User: The target is thioredoxin from Teleostei.

Target sequence: MVLEIEDKAAFDNALKNAGDKLVVVDFTATWCGPCQTIGPYFKLLSEKPENKNVVFLKVDVDDAQDVAALCGISCMPTFHFYKNGKKVDEFSGSNQSKLEEKINSHK

Starting nanobody, numbered sequentially: EVQLVESGGGLVQTGGSLRLSCTASGSMSDLNAPGWYRQVPGTQYELVAGIKSKGRIKYEDSVKGRFTISRDNAKNTLYLQMNSLKPEDTGMYYCAGFNKSSNYMSWGQGTQVTVSS

Co-folded model of the target and the binder:
């Protein structure tokens, strides 16, 4: 299940509530073509049994401008990976295999 | 490529007002969800005021009621009216938005606002 994040408070709470689970954040926008291409795959990954202990977040940069600014997002799509409230990895671009690879390596 | 140029910064006393302007070299409509940002000393940009893609406006809590963002499409310009200024508002202010064609954030070079006690 993908949780939509609307502001800084919700983002901070999601990181806190994840405990020691991997948190993967999809920074996206509705007008961003590559974002719309990889978005369904991100949702697919969130519904896999092997990822039941991974937290999947979606941040629309147009709705959650404060979160995008806090995270320093300069292009889309961008994926951030957090553990214990700290960013441990990131990449930009709509690369499905890289997304799955990084989830598997950090979970 | 959209180029953004901010103006209207300066030195002002506590309680004073400034109006910042941001002019785009293309159409302002090429930027989605345009906004004003200020740099927190040392690390990060903070959203001050933004116009969301559906036209809704968001303000940072500390400026709510004092600052007003607006857009004049005929003049290709984004504005920030800053009233009741406080020393805490001092900083470099940037106009920015995501470029719809590139998926990259376009930033201006900034305008300094200094609020003296």
């Amino acid at each position: 299940m993908v949780l939509e994040i609307e502001d800084k408070a919700a983002f901070d709470n999601a990181l806190k509530n994840a405990g020691d689970k991997l948190v993967v954040v999809d920074f996206t926008a509705t007008w961003c073509g590559p974002c719309q291409t990889i978005g369904p795959y991100f949702k697919l990954l969130s519904e896999k049994p092997e990822n039941k202990n991974v937290v999947f977040l979606k941040v629309d940069v147009d709705d959650a401008q404060d979160v995008a600014a806090l995270c320093g997002i300069s292009c889309m799509p961008t994926f951030h990976f957090y553990k214990n409230g700290k960013k441990v990895d990131e990449f930009s671009g709509s690369n499905q295999s890289k997304l799955e690879e990084k989830i598997n390596s950090h979970k | 490529e959209v180029q953004l140029v901010e103006s209207g910064g300066g030195l002002v006393q506590t309680g004073g007002s400034l109006r910042l302007s941001c002019t785009a070299s293309g159409s302002m409509s090429d930027l989605n969800a345009p906004g004003w940002y200020r740099q927190v000393p040392g690390t990060q940009y903070e959203l001050v005021a933004g116009i969301k893609s559906k036209g809704r406006i968001k303000y940072e809590d500390s400026v709510k009621g004092r600052f007003t963002i607006s857009r004049d499409n005929a003049k290709n310009t984004l504005y920030l009216q800053m009233n009741s200024l406080k020393p805490e508002d001092t900083g470099m202010y940037y106009c920015a938005g995501f470029n719809k064609s590139s998926n990259y954030m376009s930033w201006g070079q900034g305008t300094q606002v200094t609020v003296s006690s």

Reply: All structures and outcomes here come from computational prediction, and nothing has been measured in a lab.

User: How does I51M+S53R fare? Both are in the binder's CDR2, where I51 grazes target Q65 and S53 rests against target D62.

Reply: It scores below the starting design, which stays. M51 still only grazes Q65, while R53 forms salt bridges with target D60 and D63. Arginine suits an acidic patch, so the contacts don't explain the drop.

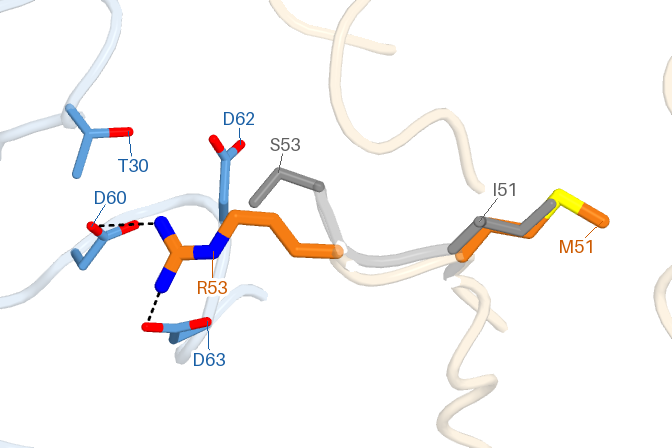
I51M+S53R near target D60, D62 and D63, with old side chains gray, new ones orange and target residues blue. Throughout, dashed lines are the polar contacts of just the one model drawn; some don't hold up in repeat predictions, and the text doesn't count them.

User: What about N32K+M105R? In CDR1, N32 lies against target W31 and hydrogen bonds to target D62. In CDR3, M105 rests on target S74 and pairs with it backbone to backbone.

Reply: This variant scores above the start and becomes the best design so far, so both mutations carry forward. K32 keeps W31 but gives up the D62 bond. R105 keeps the S74 contacts and adds a hydrogen bond to the backbone of target I73. Binder A33 and I51 also gain backbone hydrogen bonds to target D62 and Q65, respectively. These added bonds may seat the loops better, though neither mutation can take the credit alone.

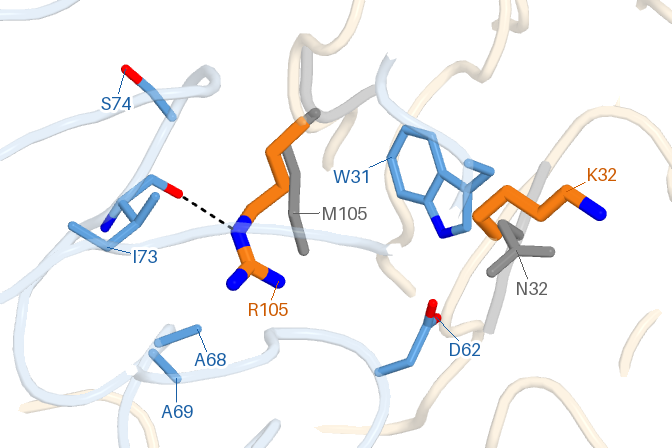
N32K+M105R with target W31, D62, I73 and S74.

User: And F98I+N103L, in CDR3? F98 nestles among target W31, V61, I73 and M76. N103 touches target C32 and M76, pairing with the M76 backbone.

Reply: The pair scores below the best design so far. I98 loses I73, while L103 keeps the backbone pairing and lies against target W31, C32 and P34. Isoleucine probably fills the hydrophobic pocket less fully than a phenyl ring does.

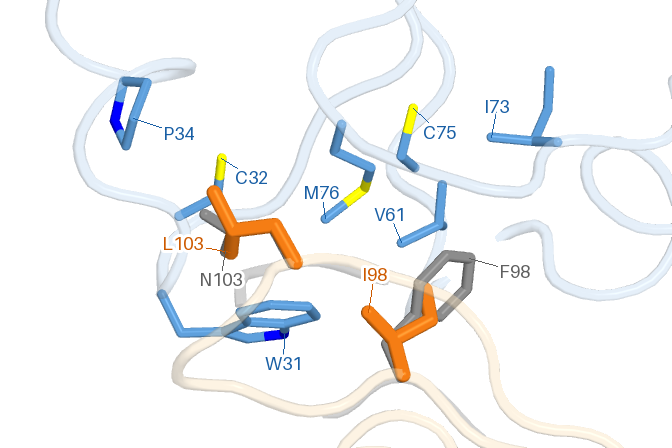
F98I+N103L among target W31, C32, P34, V61, I73 and M76.

User: Binder P34 in CDR1 and G50 in CDR2 each just brush target Q65. What does P34T+G50R do?

Reply: It scores below the best design so far. T34 remains marginal, and R50 presses against Q65. Binder K52 gains a salt bridge to target D63, but I51 loses its bond to Q65 and K58 its salt bridge to target D66. Fitting arginine in place of glycine may displace CDR2.

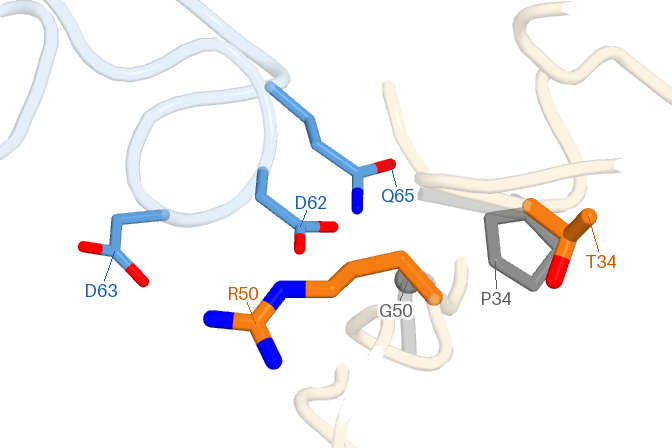
P34T+G50R beside target D62, D63 and Q65.

User: How about P34R+F98Y, changing that same lightly touching proline and the ring in the target's hydrophobic pocket?

Reply: The result is a score below the best design so far. R34 hardly reaches target Q65. Y98 keeps target W31, V61 and M76 and hydrogen bonds to the I73 backbone, while binder R105 loses its own bond there. The tyrosine hydroxyl may be competing with the arginine.

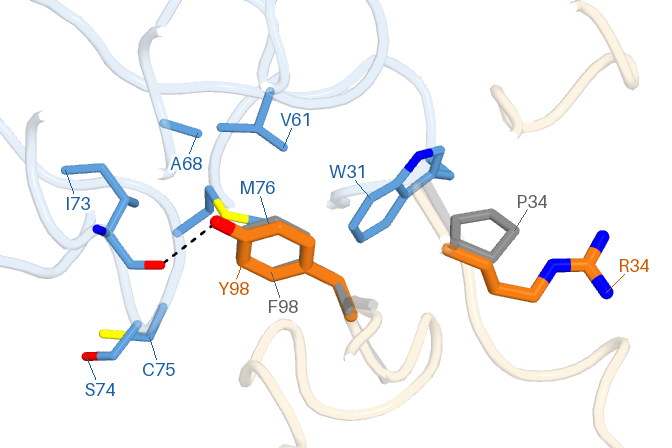
P34R+F98Y with target W31, V61, I73 and M76.

User: What happens with K58R+N99Q? K58 in CDR2 has the salt bridge to target D66, and N99 in CDR3 skims target W31.

Reply: It scores about level with the best design so far, which stays. R58 keeps the salt bridge and Q99 still skims W31, as one might expect when charge and polarity are preserved.

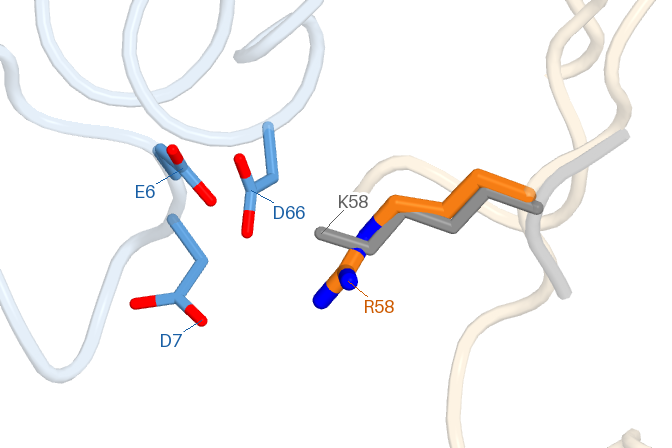
K58R near target E6, D7 and D66.

User: And G50L+R105P? G50 sits at the edge of target Q65, and R105 bonds to the backbones of target I73 and S74.

Reply: This one scores far below the best design so far, and the model cannot place the binder reliably. Proline lacks both a backbone NH and arginine's hydrogen-bonding tip, so it could disrupt those bonds. Leucine may also crowd position 50.

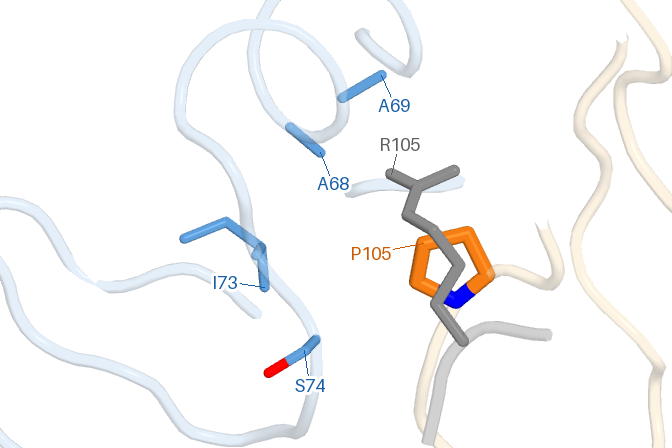
R105P beside target A68, A69, I73 and S74.

User: What does S53I+F98L give? S53 rests against target D62, and F98 occupies the pocket beside target W31.

Reply: It scores far below the best design so far, with no dependable binding arrangement to inspect. Plausibly, leucine underfills the pocket, and isoleucine makes a poor neighbor for an aspartate.

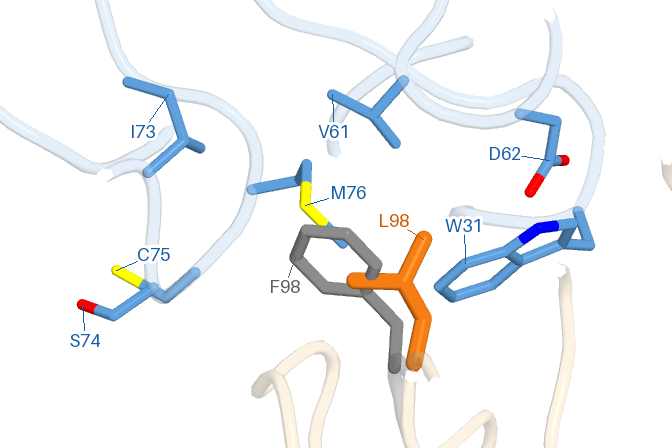
F98L among target W31, V61, I73 and M76.

User: How does N103L+Y104R do? N103 contacts target C32 and M76, and its CDR3 neighbor Y104 leans on target C75.

Reply: It scores above the best design so far and takes its place, so both mutations are kept. L103 preserves the backbone pairing with M76 and covers target W31, C32 and P34, a largely nonpolar surface that should suit leucine. R104 only brushes target S74 and C75. The contacts point toward leucine as the source of the gain, though it isn't tested alone. They also suggest F98I was the liability in the earlier F98I+N103L.

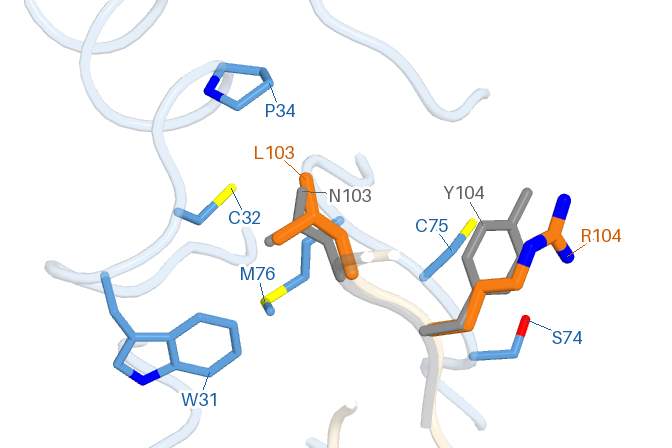
N103L+Y104R with target W31, C32, P34, C75 and M76.

User: What about I51T+R105M? The I51 backbone bonds to target Q65, and R105 holds target I73 and S74.

Reply: That scores below the new best design. M105 keeps the S74 contacts but loses the I73 bond, T51 only grazes Q65, and binder A33 switches its backbone bond from target D62 to Q65. This undoes much of what arrived with N32K+M105R, which suggests those bonds matter.

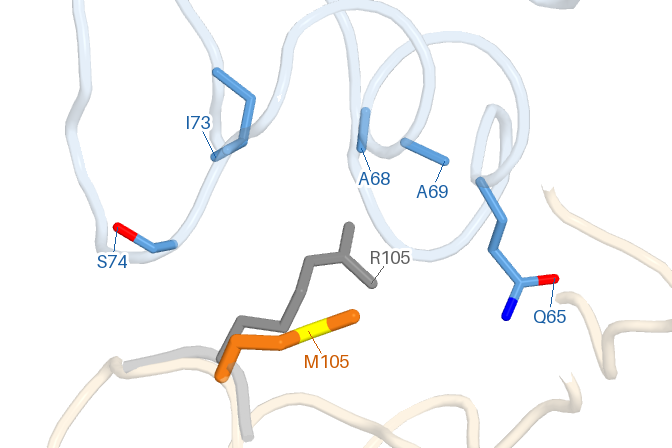
R105M near target Q65, I73 and S74.

User: And K58T+S101N? K58 pairs with target D66, while S101 in CDR3 has no lasting contact with the target.

Reply: The score is essentially unchanged, and neither mutation is kept. Neither T58 nor N101 engages the target consistently. The salt bridge seems dispensable, perhaps because water competes well for such charges.

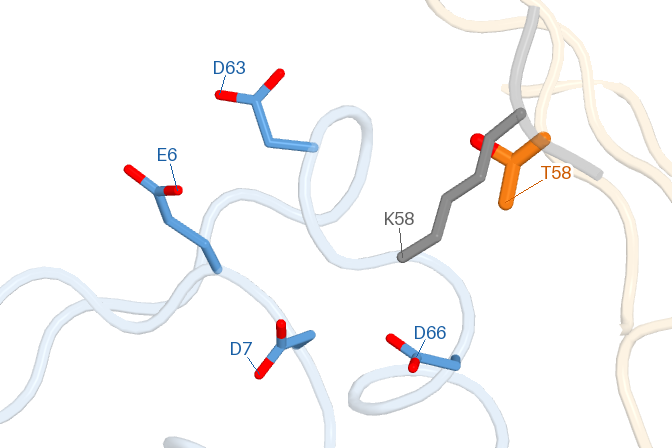
K58T near target D63 and D66.

User: What about F98P+N99L, replacing the pocket's phenylalanine and the asparagine that skims target W31?

Reply: It scores far below the best design so far, and the prediction settles on no trustworthy complex. Proline removes the aromatic ring and constrains the backbone, which could empty the pocket and distort CDR3. Leucine's share can't be separated out.

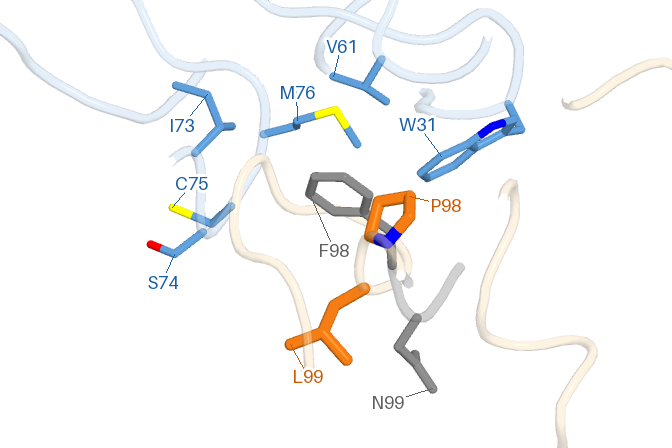
F98P+N99L overlaid on the earlier design's pose, with target W31, V61, I73 and M76.

User: How does L31I+K58T fare? Binder L31 in CDR1 makes no regular contact with the target, and K58 bridges to target D66.

Reply: It scores on a par with the best design so far, which stays. I31 remains out of contact, and T58 just brushes target Q65. Again, losing the salt bridge has no evident cost.

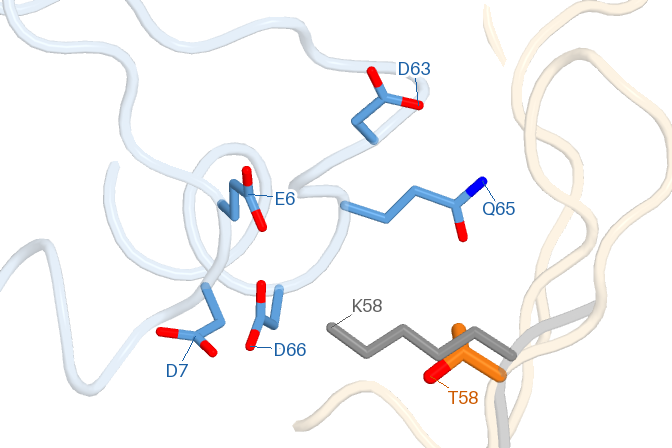
K58T with target D63, Q65 and D66.

User: And R56Y+F98L? R56 in CDR2 lightly touches target D63, and F98 spans target W31, V61, I73 and M76.

Reply: This variant scores far below the best design so far. Y56 has no stable contact, L98 loses I73, and binder A33 loses its backbone bond to target D62. With F98L in another large drop, an incompletely filled pocket is the likelier cause.

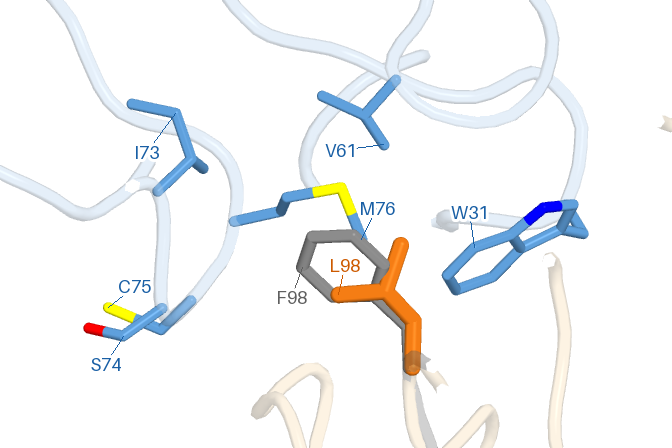
F98L in the pocket of target W31, V61, I73 and M76.

User: What happens with A33Y+R105S? A33 in CDR1 tucks against target D62 and Q65, bonding to D62 through its backbone. R105 engages target I73 and S74.

Reply: The score falls far below the best design so far, leaving the binder's placement uncertain. Tyrosine may be too bulky for alanine's niche, and serine is probably too short to replace arginine's bond to I73.

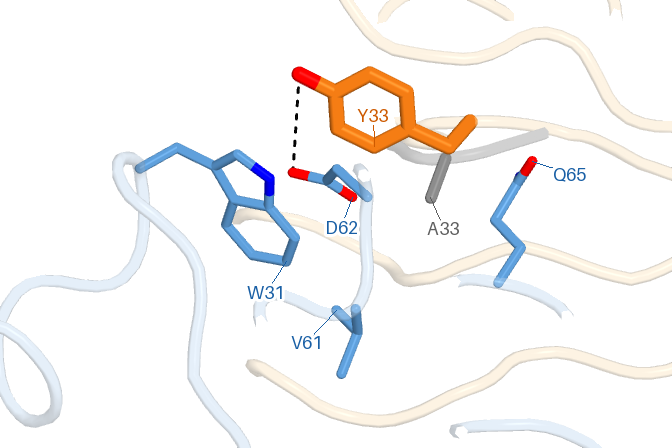
A33Y near target W31, V61, D62 and Q65.

User: How about G50Q+R105I, at the glycine bordering target Q65 and the arginine bonded to target I73 and S74?

Reply: It scores far below the best design so far, and no credible docking emerges. Isoleucine's side chain cannot hydrogen bond, and glutamine may crowd position 50. Either could be responsible.

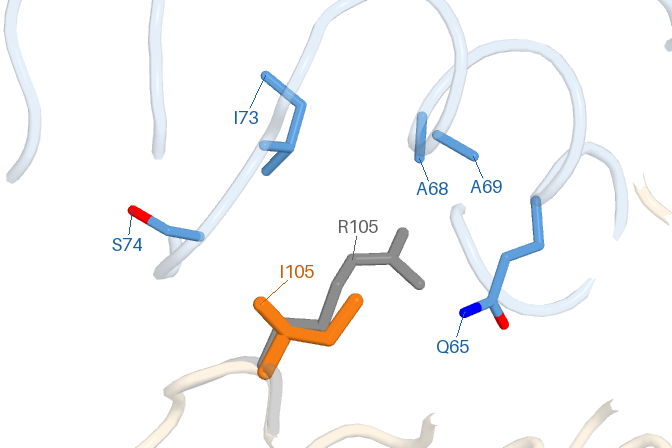
R105I with target Q65, A69, I73 and S74.

User: What does F98Y+L103D do? F98 fills the pocket, and L103 covers target W31, C32 and P34 while pairing with the M76 backbone.

Reply: It scores below the best design so far. Y98 again bonds to the backbone of target I73 as binder R105 lets go of it. D103 keeps C32 and the backbone pairing but loses W31 and P34. Both changes bring polar groups to nonpolar surfaces, so both may contribute.

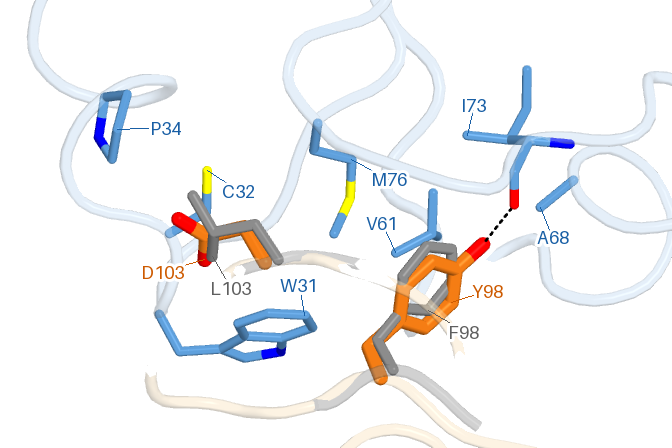
F98Y+L103D among target W31, C32, P34, I73 and M76.

User: And S53M+F98M, changing the serine against target D62 and the ring among target W31, V61, I73 and M76?

Reply: The pair scores below the best design so far. M53 only grazes target T30, W31 and D62. M98 touches target W31, C75 and M76 but loses V61 and I73. A flexible hydrophobic chain apparently doesn't reproduce the fit of a flat ring.

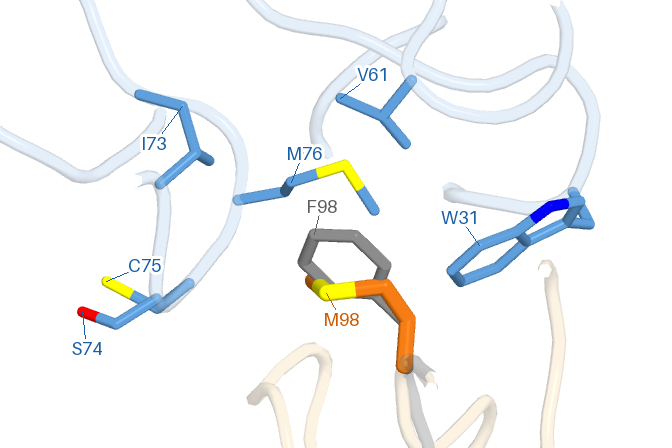
F98M with target W31, V61, I73, C75 and M76.

User: What about F98L+R105K? Both original residues contact target I73, with F98 in the pocket and R105 also holding target S74.

Reply: It scores far below the best design so far. L98 retains only target W31 and V61, K105 keeps S74 but loses the I73 bond, and binder A33 loses its bond to target D62. Lysine's positive charge doesn't preserve the I73 contact, hinting that arginine's reach and shape matter, although F98L could account for much of the drop.

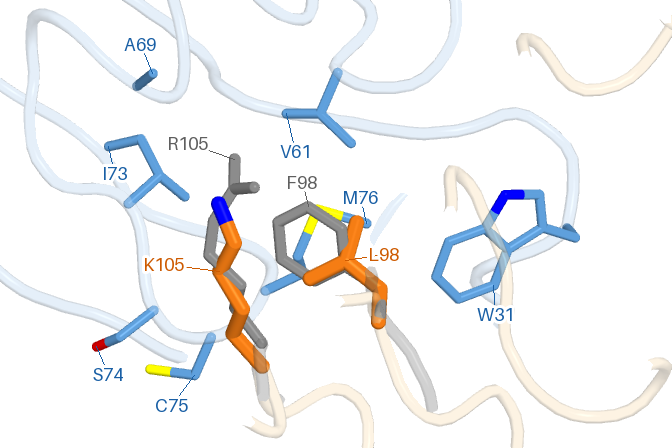
F98L+R105K with target W31, V61, I73, S74 and M76.

User: Which design is best overall?

Reply: The one carrying N32K+N103L+Y104R+M105R. It scores far above the start, and its predicted interface is moderately confident.

Final sequence: EVQLVESGGGLVQTGGSLRLSCTASGSMSDLKAPGWYRQVPGTQYELVAGIKSKGRIKYEDSVKGRFTISRDNAKNTLYLQMNSLKPEDTGMYYCAGFNKSSLRRSWGQGTQVTVSS

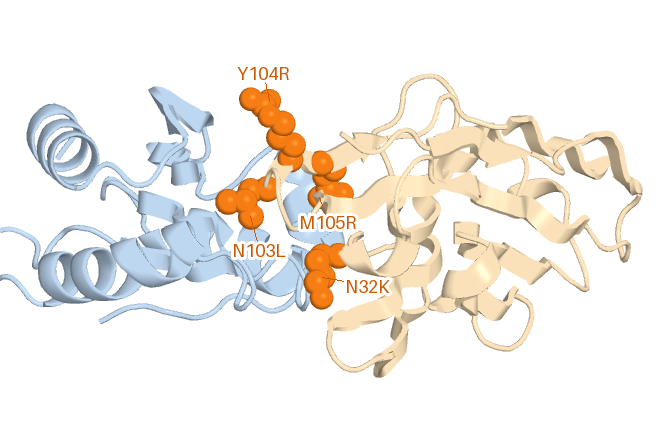
The whole final complex, with the target pale blue, the binder pale orange and side chains that differ from the start as orange spheres.

User: So what does this target want from a binder?

Reply: The predictions favor a CDR3 that combines hydrophobic fit with backbone pairing. Phenylalanine at binder position 98 fills the pocket of target W31, V61, I73 and M76, and every variant replacing it scores lower. Leucine at 103 covers target W31, C32 and P34, and arginine at 105 bonds to the I73 backbone. The backbones of 103 and 105 pair with target M76 and S74.

Around target D62 and Q65, the predictions favor small residues at binder 33, 50 and 53, with A33 and I51 placed to make backbone hydrogen bonds. Binder K32 rests against target W31, while framework Y37 meets target A69 and L47 meets target Q65 and D66. The salt bridge from binder 58 appears optional, and positions 31 and 101 tolerate the swaps tried.

The changes to avoid are replacing F98, even with tyrosine, putting proline at 98 or 105, losing arginine at 105, placing aspartate at 103, and adding bulk at 33, 50 or 53. Since all mutations come in pairs, these preferences are inferences, firmest for F98.